The target is an ATP-binding protein from Bacillota, and a small designed protein was changed step by step to bind it.

Target sequence: MFYDEITQLIATHREDDWWDFKQEHHNDKAELVHDILCMANNRARRDSYIIFGVEDNTFSILGVENDERRRNQQNIVDILRNISFAGGVRPRIEVQTIIIDSHEIDVLIIKDSFETPFYLEREYRDKLVKNEKSELYGKIVRPYHIYTRVVGKNTAVH
Starting binder sequence: QKIKLTPEEEKKVKKALKELEKEGYKIKDAHLVGNSLFDRLSKDVWIAKRGNNIFIILPSGLQVHLRIKKQ

Wherever I speak of binding or structure here, I mean a computed prediction, not a measurement.

The first design carried two mutations, S to Y at position 36 and W to L at position 46. It came out behind the baseline, which was the starting binder, in the prediction. In that baseline, the binder's S36 sat in a loop and only grazed the target's F114, T116 and P117, while W46, on a strand, lay against the target's R43. The variant had no reliable predicted placement, so its new contacts can't be read. One possible reason is that leucine gave R43 a smaller, non-aromatic surface than tryptophan had.

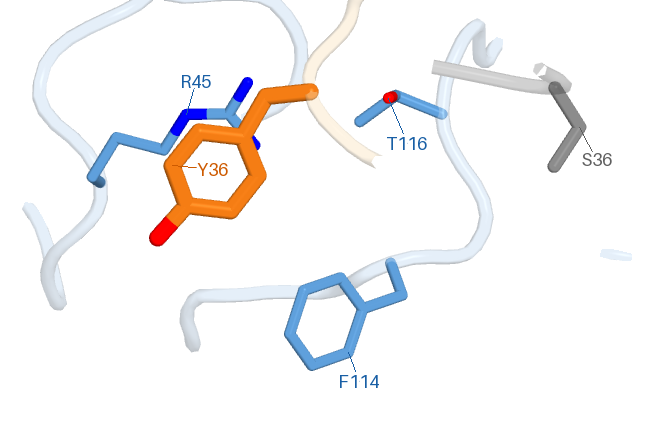
S36Y in close-up, with the old side chain gray, the new one orange and target residues R45, F114 and T116 blue, the variant laid onto the earlier design's pose. Each close-up shows one of several predicted models, with close polar atoms joined by dashes; the description keeps to bonds found in a majority of the models.

Next, from the same baseline, came A to L at position 48 together with N to Q at position 53. The prediction put this design far behind. Binder A48 rested on the target's P117, and N53 on the next strand lay against Y144. Both replacements were longer than the originals, so crowding may have been the problem, though the pair can't say at which position.

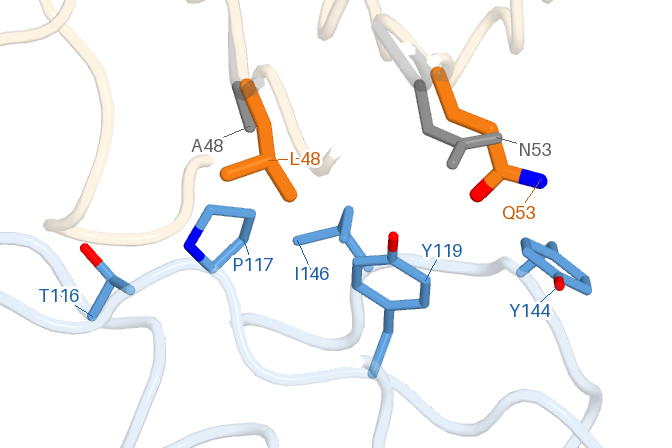
A48L and N53Q laid onto the earlier design's pose, with target residues T116, P117, Y119, Y144 and I146.

The third design combined S to H at position 36 with R to W at position 50, and it too came out far behind in the prediction. R50 was a busy strand residue: it lay against the target's A86, V89, P117 and Y119, and its side chain hydrogen-bonded to the backbone of E115 and P117. Tryptophan has bulk but no positive charge, and probably could not replace those bonds. S36 had made only slight contact.

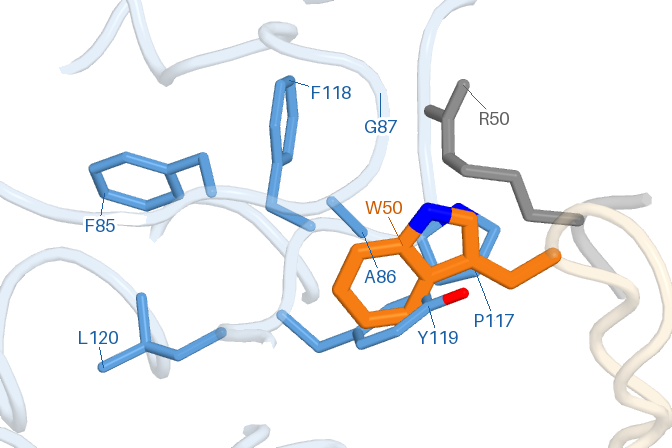
R50W laid onto the earlier design's pose, with target residues F85, A86, G87, P117, F118, Y119 and L120.

Then L to M at position 37 was paired with I to W at position 57. Far behind again, said the prediction. L37 was a loop residue touching the target's F114 and T116; I57, on a strand, sat against I146. Tryptophan is much larger than isoleucine and may not have fitted beside I146, but the methionine could also have contributed.

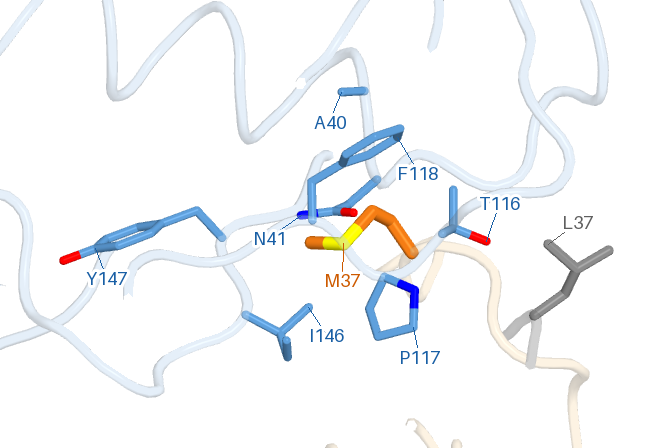
L37M laid onto the earlier design's pose, with target residues A40, N41, T116, P117, F118, I146 and Y147.

K to M at position 49 and H to L at position 65 made up the next design, which came out far behind the baseline in the prediction. K49 had hardly met the target, with a light touch on P117. H65 had more to lose, since it lay against the target's Y144. Leucine is greasy but not aromatic, which may have made it a poorer partner for that tyrosine.

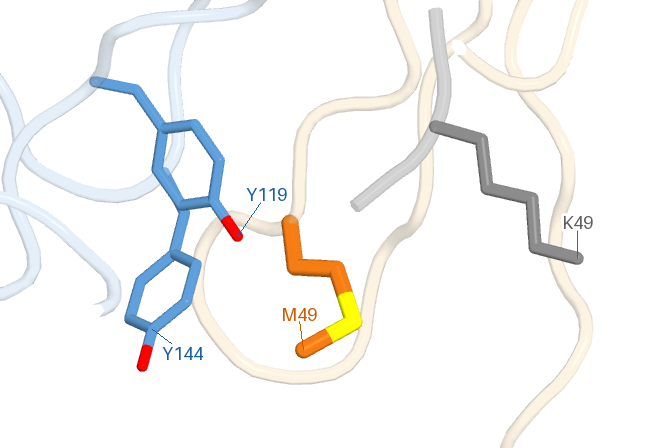
K49M laid onto the earlier design's pose, with target residues Y119 and Y144.

The following design changed Q to M at position 1 and W to E at position 46. In the prediction it came out far behind. Q1, in a loop at the start of the binder, had been against the target's F114, and W46 against R43. On paper, glutamate could pair its negative charge with arginine's positive one. That evidently wasn't enough here, perhaps because the broad aromatic surface was gone.

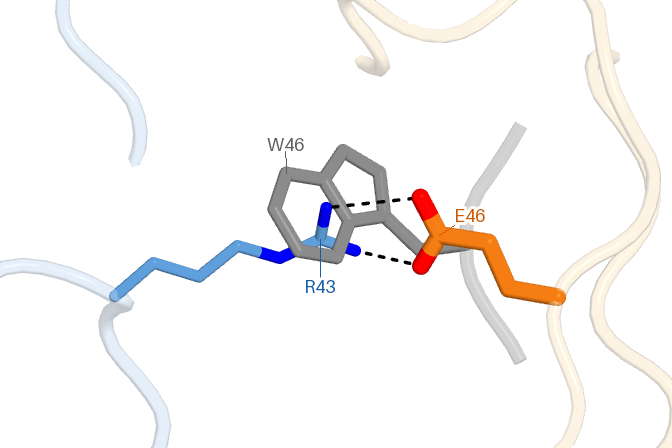
W46E in close-up, with target residue R43.

Next up were F to M at position 55 and Q to L at position 63. The prediction had this design far behind the baseline. F55 filled a spot among the target's Y119, Y144 and I146. Q63, a strand away, touched H145 and I146, and its side chain hydrogen-bonded to the backbone of I146. Leucine can't make that bond with its side chain, which is a likely part of the loss.

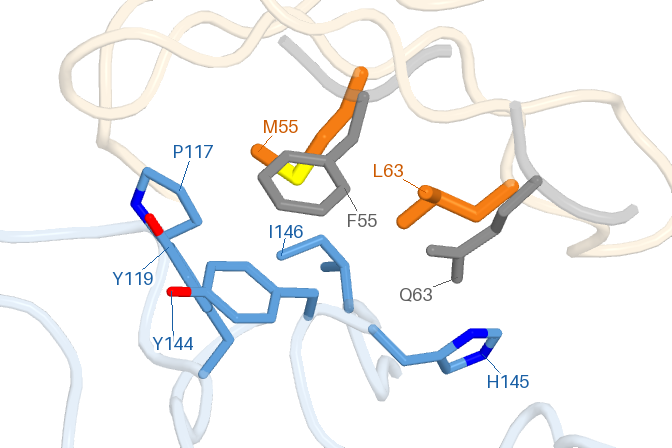
Q63L and F55M laid onto the earlier design's pose, with target residues P117, Y119, Y144, H145 and I146.

L to F at position 37 came with R to E at position 50, and the outcome was another design far behind in the prediction. L37 had its loop contacts with the target's F114 and T116, while R50 had its hydrogen bonds to the backbone of E115 and P117. Glutamate reversed the charge right beside the target's own E115, so repulsion is a reasonable suspicion.

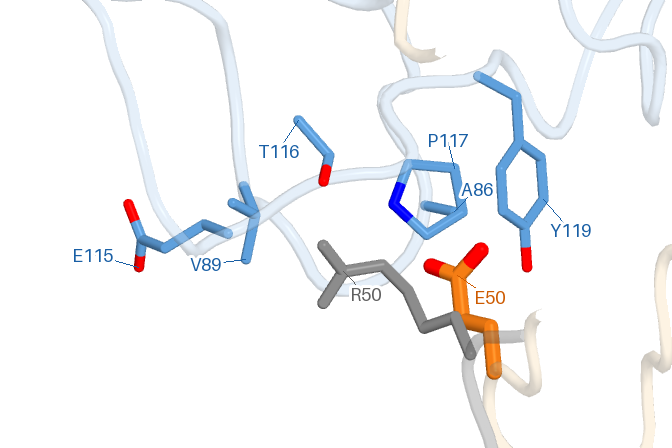
R50E laid onto the earlier design's pose, with target residues A86, V89, E115, T116, P117 and Y119.

Still from the starting binder, K to I at position 49 was tried with I to E at position 57. This one came out behind in the prediction, by a plain rather than a large margin. K49 had barely brushed P117, whereas I57 lay against the target's I146. Glutamate put a charge where two greasy side chains had met, which probably cost something.

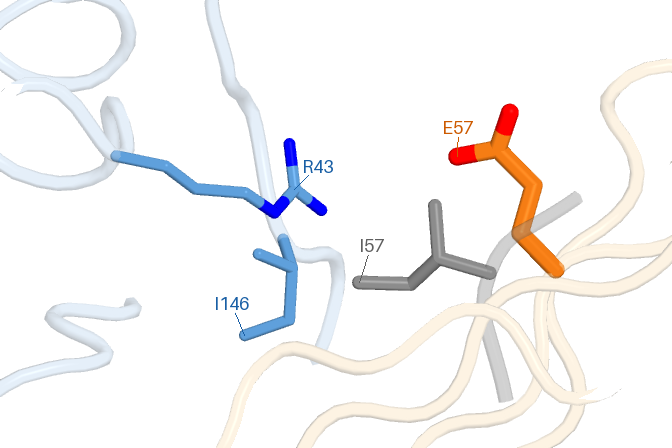
I57E in close-up, with target residues R43 and I146.

The next pair was F to T at position 38 and N to F at position 53. In the prediction it landed far behind the baseline. F38 was a loop residue covering the target's N41, T116 and I146, and threonine is much too small to cover the same ground. N53 lay against Y144, where a phenylalanine might have looked attractive as an aromatic partner, but the pairing hides its separate effect.

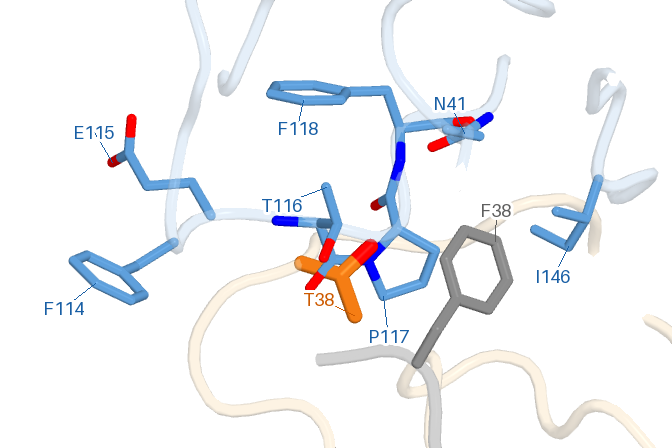
F38T laid onto the earlier design's pose, with target residues N41, F114, E115, T116, P117, F118 and I146.

F to Y at position 55 and Q to N at position 63 were gentler swaps, yet the design came out far behind in the prediction. Tyrosine kept the aromatic ring that had met the target's Y119, Y144 and I146, but added a polar group. Asparagine kept the amide of Q63 on a shorter side chain, which may no longer have reached the backbone of I146.

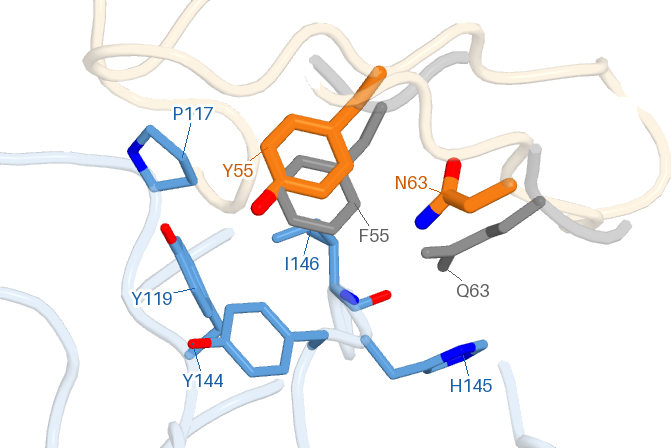
F55Y and Q63N laid onto the earlier design's pose, with target residues P117, Y119, Y144, H145 and I146.

Then came W to D at position 46 with R to M at position 67. The design came out behind in the prediction. W46 had been against the target's R43, and R67 had touched Y144 only lightly. Aspartate again offered a negative charge to R43, but it is small and has no aromatic face, so it probably covered much less of the arginine.

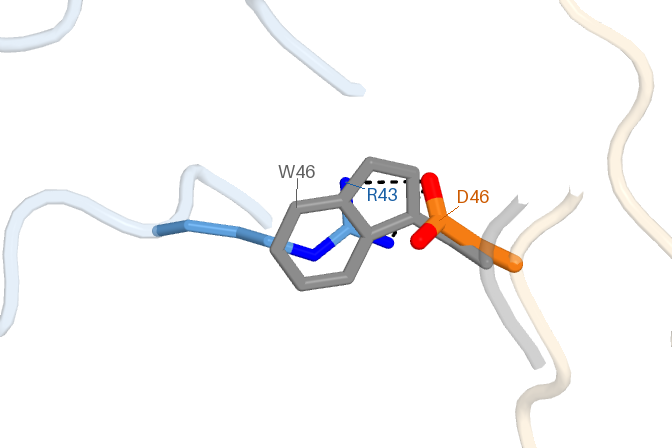
W46D in close-up, with target residue R43.

Another design joined L to P at position 37 with Q to M at position 63, and the prediction placed it far behind. L37 had been touching the target's F114 and T116, and Q63 had been bonded to the backbone of I146. Methionine is about as long as glutamine but lacks the amide, so losing that hydrogen bond is a fair guess. Proline, which stiffens a loop, may have added to the trouble.

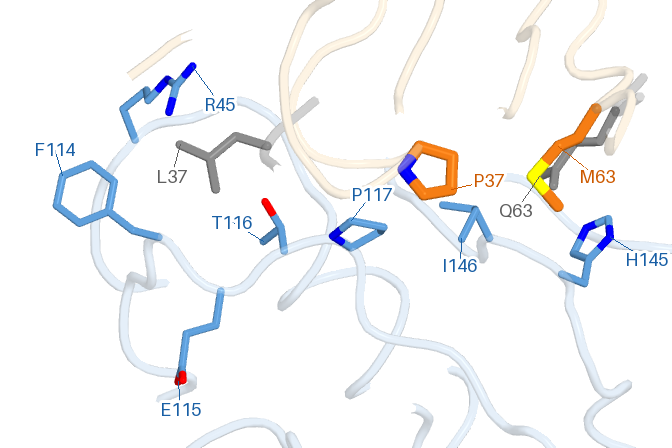
Q63M and L37P laid onto the earlier design's pose, with target residues R45, F114, E115, T116, P117, H145 and I146.

The next design changed N to F at position 35 and L to N at position 37. It came out ahead in the prediction, and both mutations were carried forward into a new baseline. Oddly, neither new residue held a steady contact with the target, and position 37 gave up its touch on F114 and T116. Instead the whole pose shifted, and the binder's W46 now reached the target's N41 and I146 as well as R43. That broader tryptophan contact may explain the gain, but the contacts don't show which mutation brought it about.

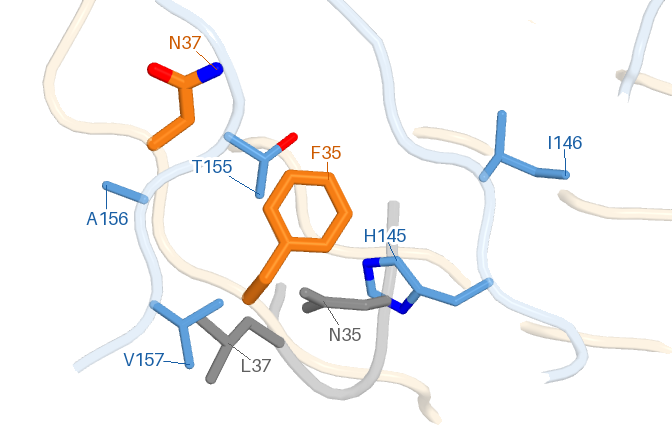
L37N and N35F, the old binder laid onto the new pose, with target residues H145, I146, T155, A156 and V157.

On that baseline, L to A at position 41 was joined by I to V at position 68. The design came out ahead in the prediction, so these two mutations were kept as well. L41 had lain against the target's V150, and alanine only brushed it. Position 68 had no steady contact before or after. The gains were nearby in the loop: F38 now met V150, D39 formed a backbone-to-backbone hydrogen bond with V150, and R40 touched G152. Perhaps the smaller alanine let the loop settle closer, though the pair leaves that open.

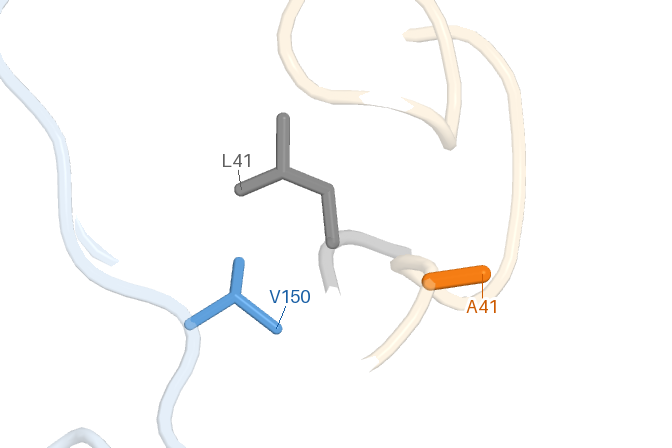
L41A in close-up, with target residue V150.

From the updated baseline, F to M at position 35 was tried with Q to K at position 63. The prediction put it far behind. F35 had only a faint contact with the target's H145, while Q63 still held its side-chain hydrogen bond to the backbone of I146. Lysine is polar and long, but it swaps a neutral amide for a positive charge, and that may not have suited the spot.

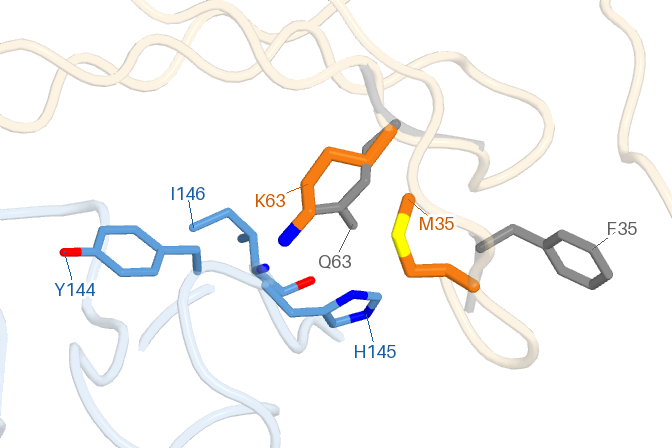
Q63K and F35M laid onto the earlier design's pose, with target residues Y144, H145 and I146.

R to V at position 50 and N to M at position 53 followed, and the design came out far behind in the prediction. R50 had kept its hydrogen bonds to the backbone of E115 and P117, along with contacts to A86, V89 and Y119. Valine is short and uncharged and its side chain can't form those bonds, a likely cause. N53 had still been against Y144, so its change may have counted too.

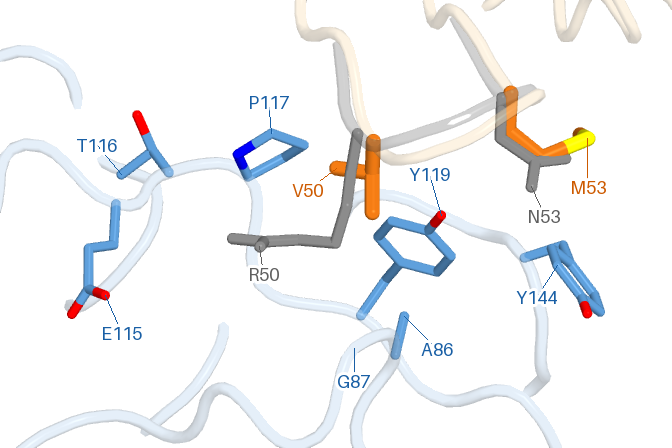
R50V and N53M laid onto the earlier design's pose, with target residues A86, G87, E115, T116, P117, Y119 and Y144.

The last design put W to H at position 46 and F to W at position 55, and it came out far behind in the prediction. W46 by now spanned the target's N41, R43, T116, P117 and I146, and histidine's smaller ring probably couldn't cover them all. At position 55, beside Y119, Y144 and I146, tryptophan may simply have been too big.

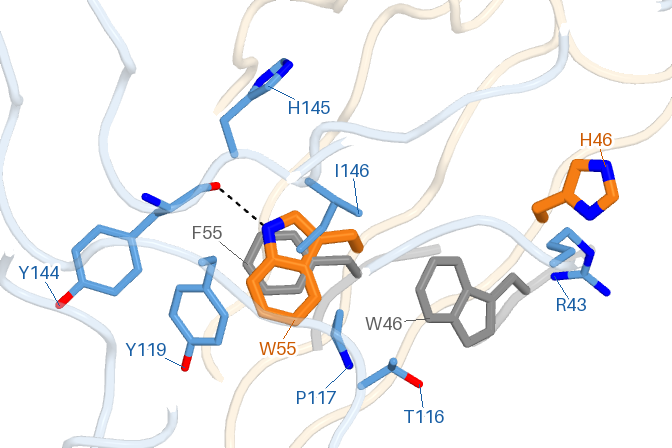
F55W and W46H in close-up, with target residues R43, T116, P117, Y119, Y144, H145 and I146.

The overall best was therefore the design with N35F, L37N, L41A and I68V, which came out far ahead of the starting binder in the prediction.

Final binder sequence: QKIKLTPEEEKKVKKALKELEKEGYKIKDAHLVGFSNFDRASKDVWIAKRGNNIFIILPSGLQVHLRVKKQ

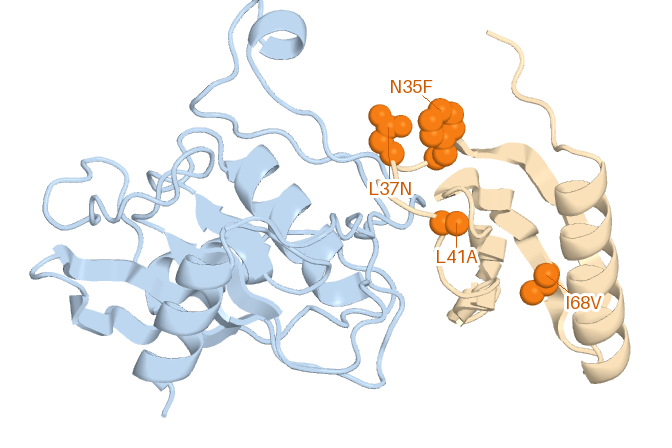
The whole final complex, target pale blue and binder pale orange, with the side chains that differ from the start as orange spheres.

So what does this target seem to want? The predictions favor a strand surface left largely alone. Position 50 wants arginine, for its hydrogen bonds to the backbone of E115 and P117; tryptophan, glutamate and valine all came out far behind. Position 63 wants glutamine, bonded to the backbone of I146; leucine, asparagine, methionine and lysine all fared badly. Position 46 favors tryptophan's wide aromatic face over leucine, histidine or an acid, and position 55 favors phenylalanine even over other aromatics.

Around these, I57 gives I146 a greasy partner of moderate size, A48 stays small against P117, and N53 and H65 sit against Y144. Every mutation was tested in a pair, so these lessons are firmer where several replacements failed, as at 50, 63 and 46, and weaker where only one was tried, as at 48 and 65.

The loop is where change paid off. In the final model, F38 meets T148 and V150, D39 bonds backbone to backbone with V150, S42 touches V150, and R40 forms a salt bridge with the target's D17. The predictions favor keeping an aromatic at 38 and a positive charge at 40, although 40 was never varied. What to avoid is oversized side chains in the strands, and trading a side chain that bonds to the target's backbone for one that can't.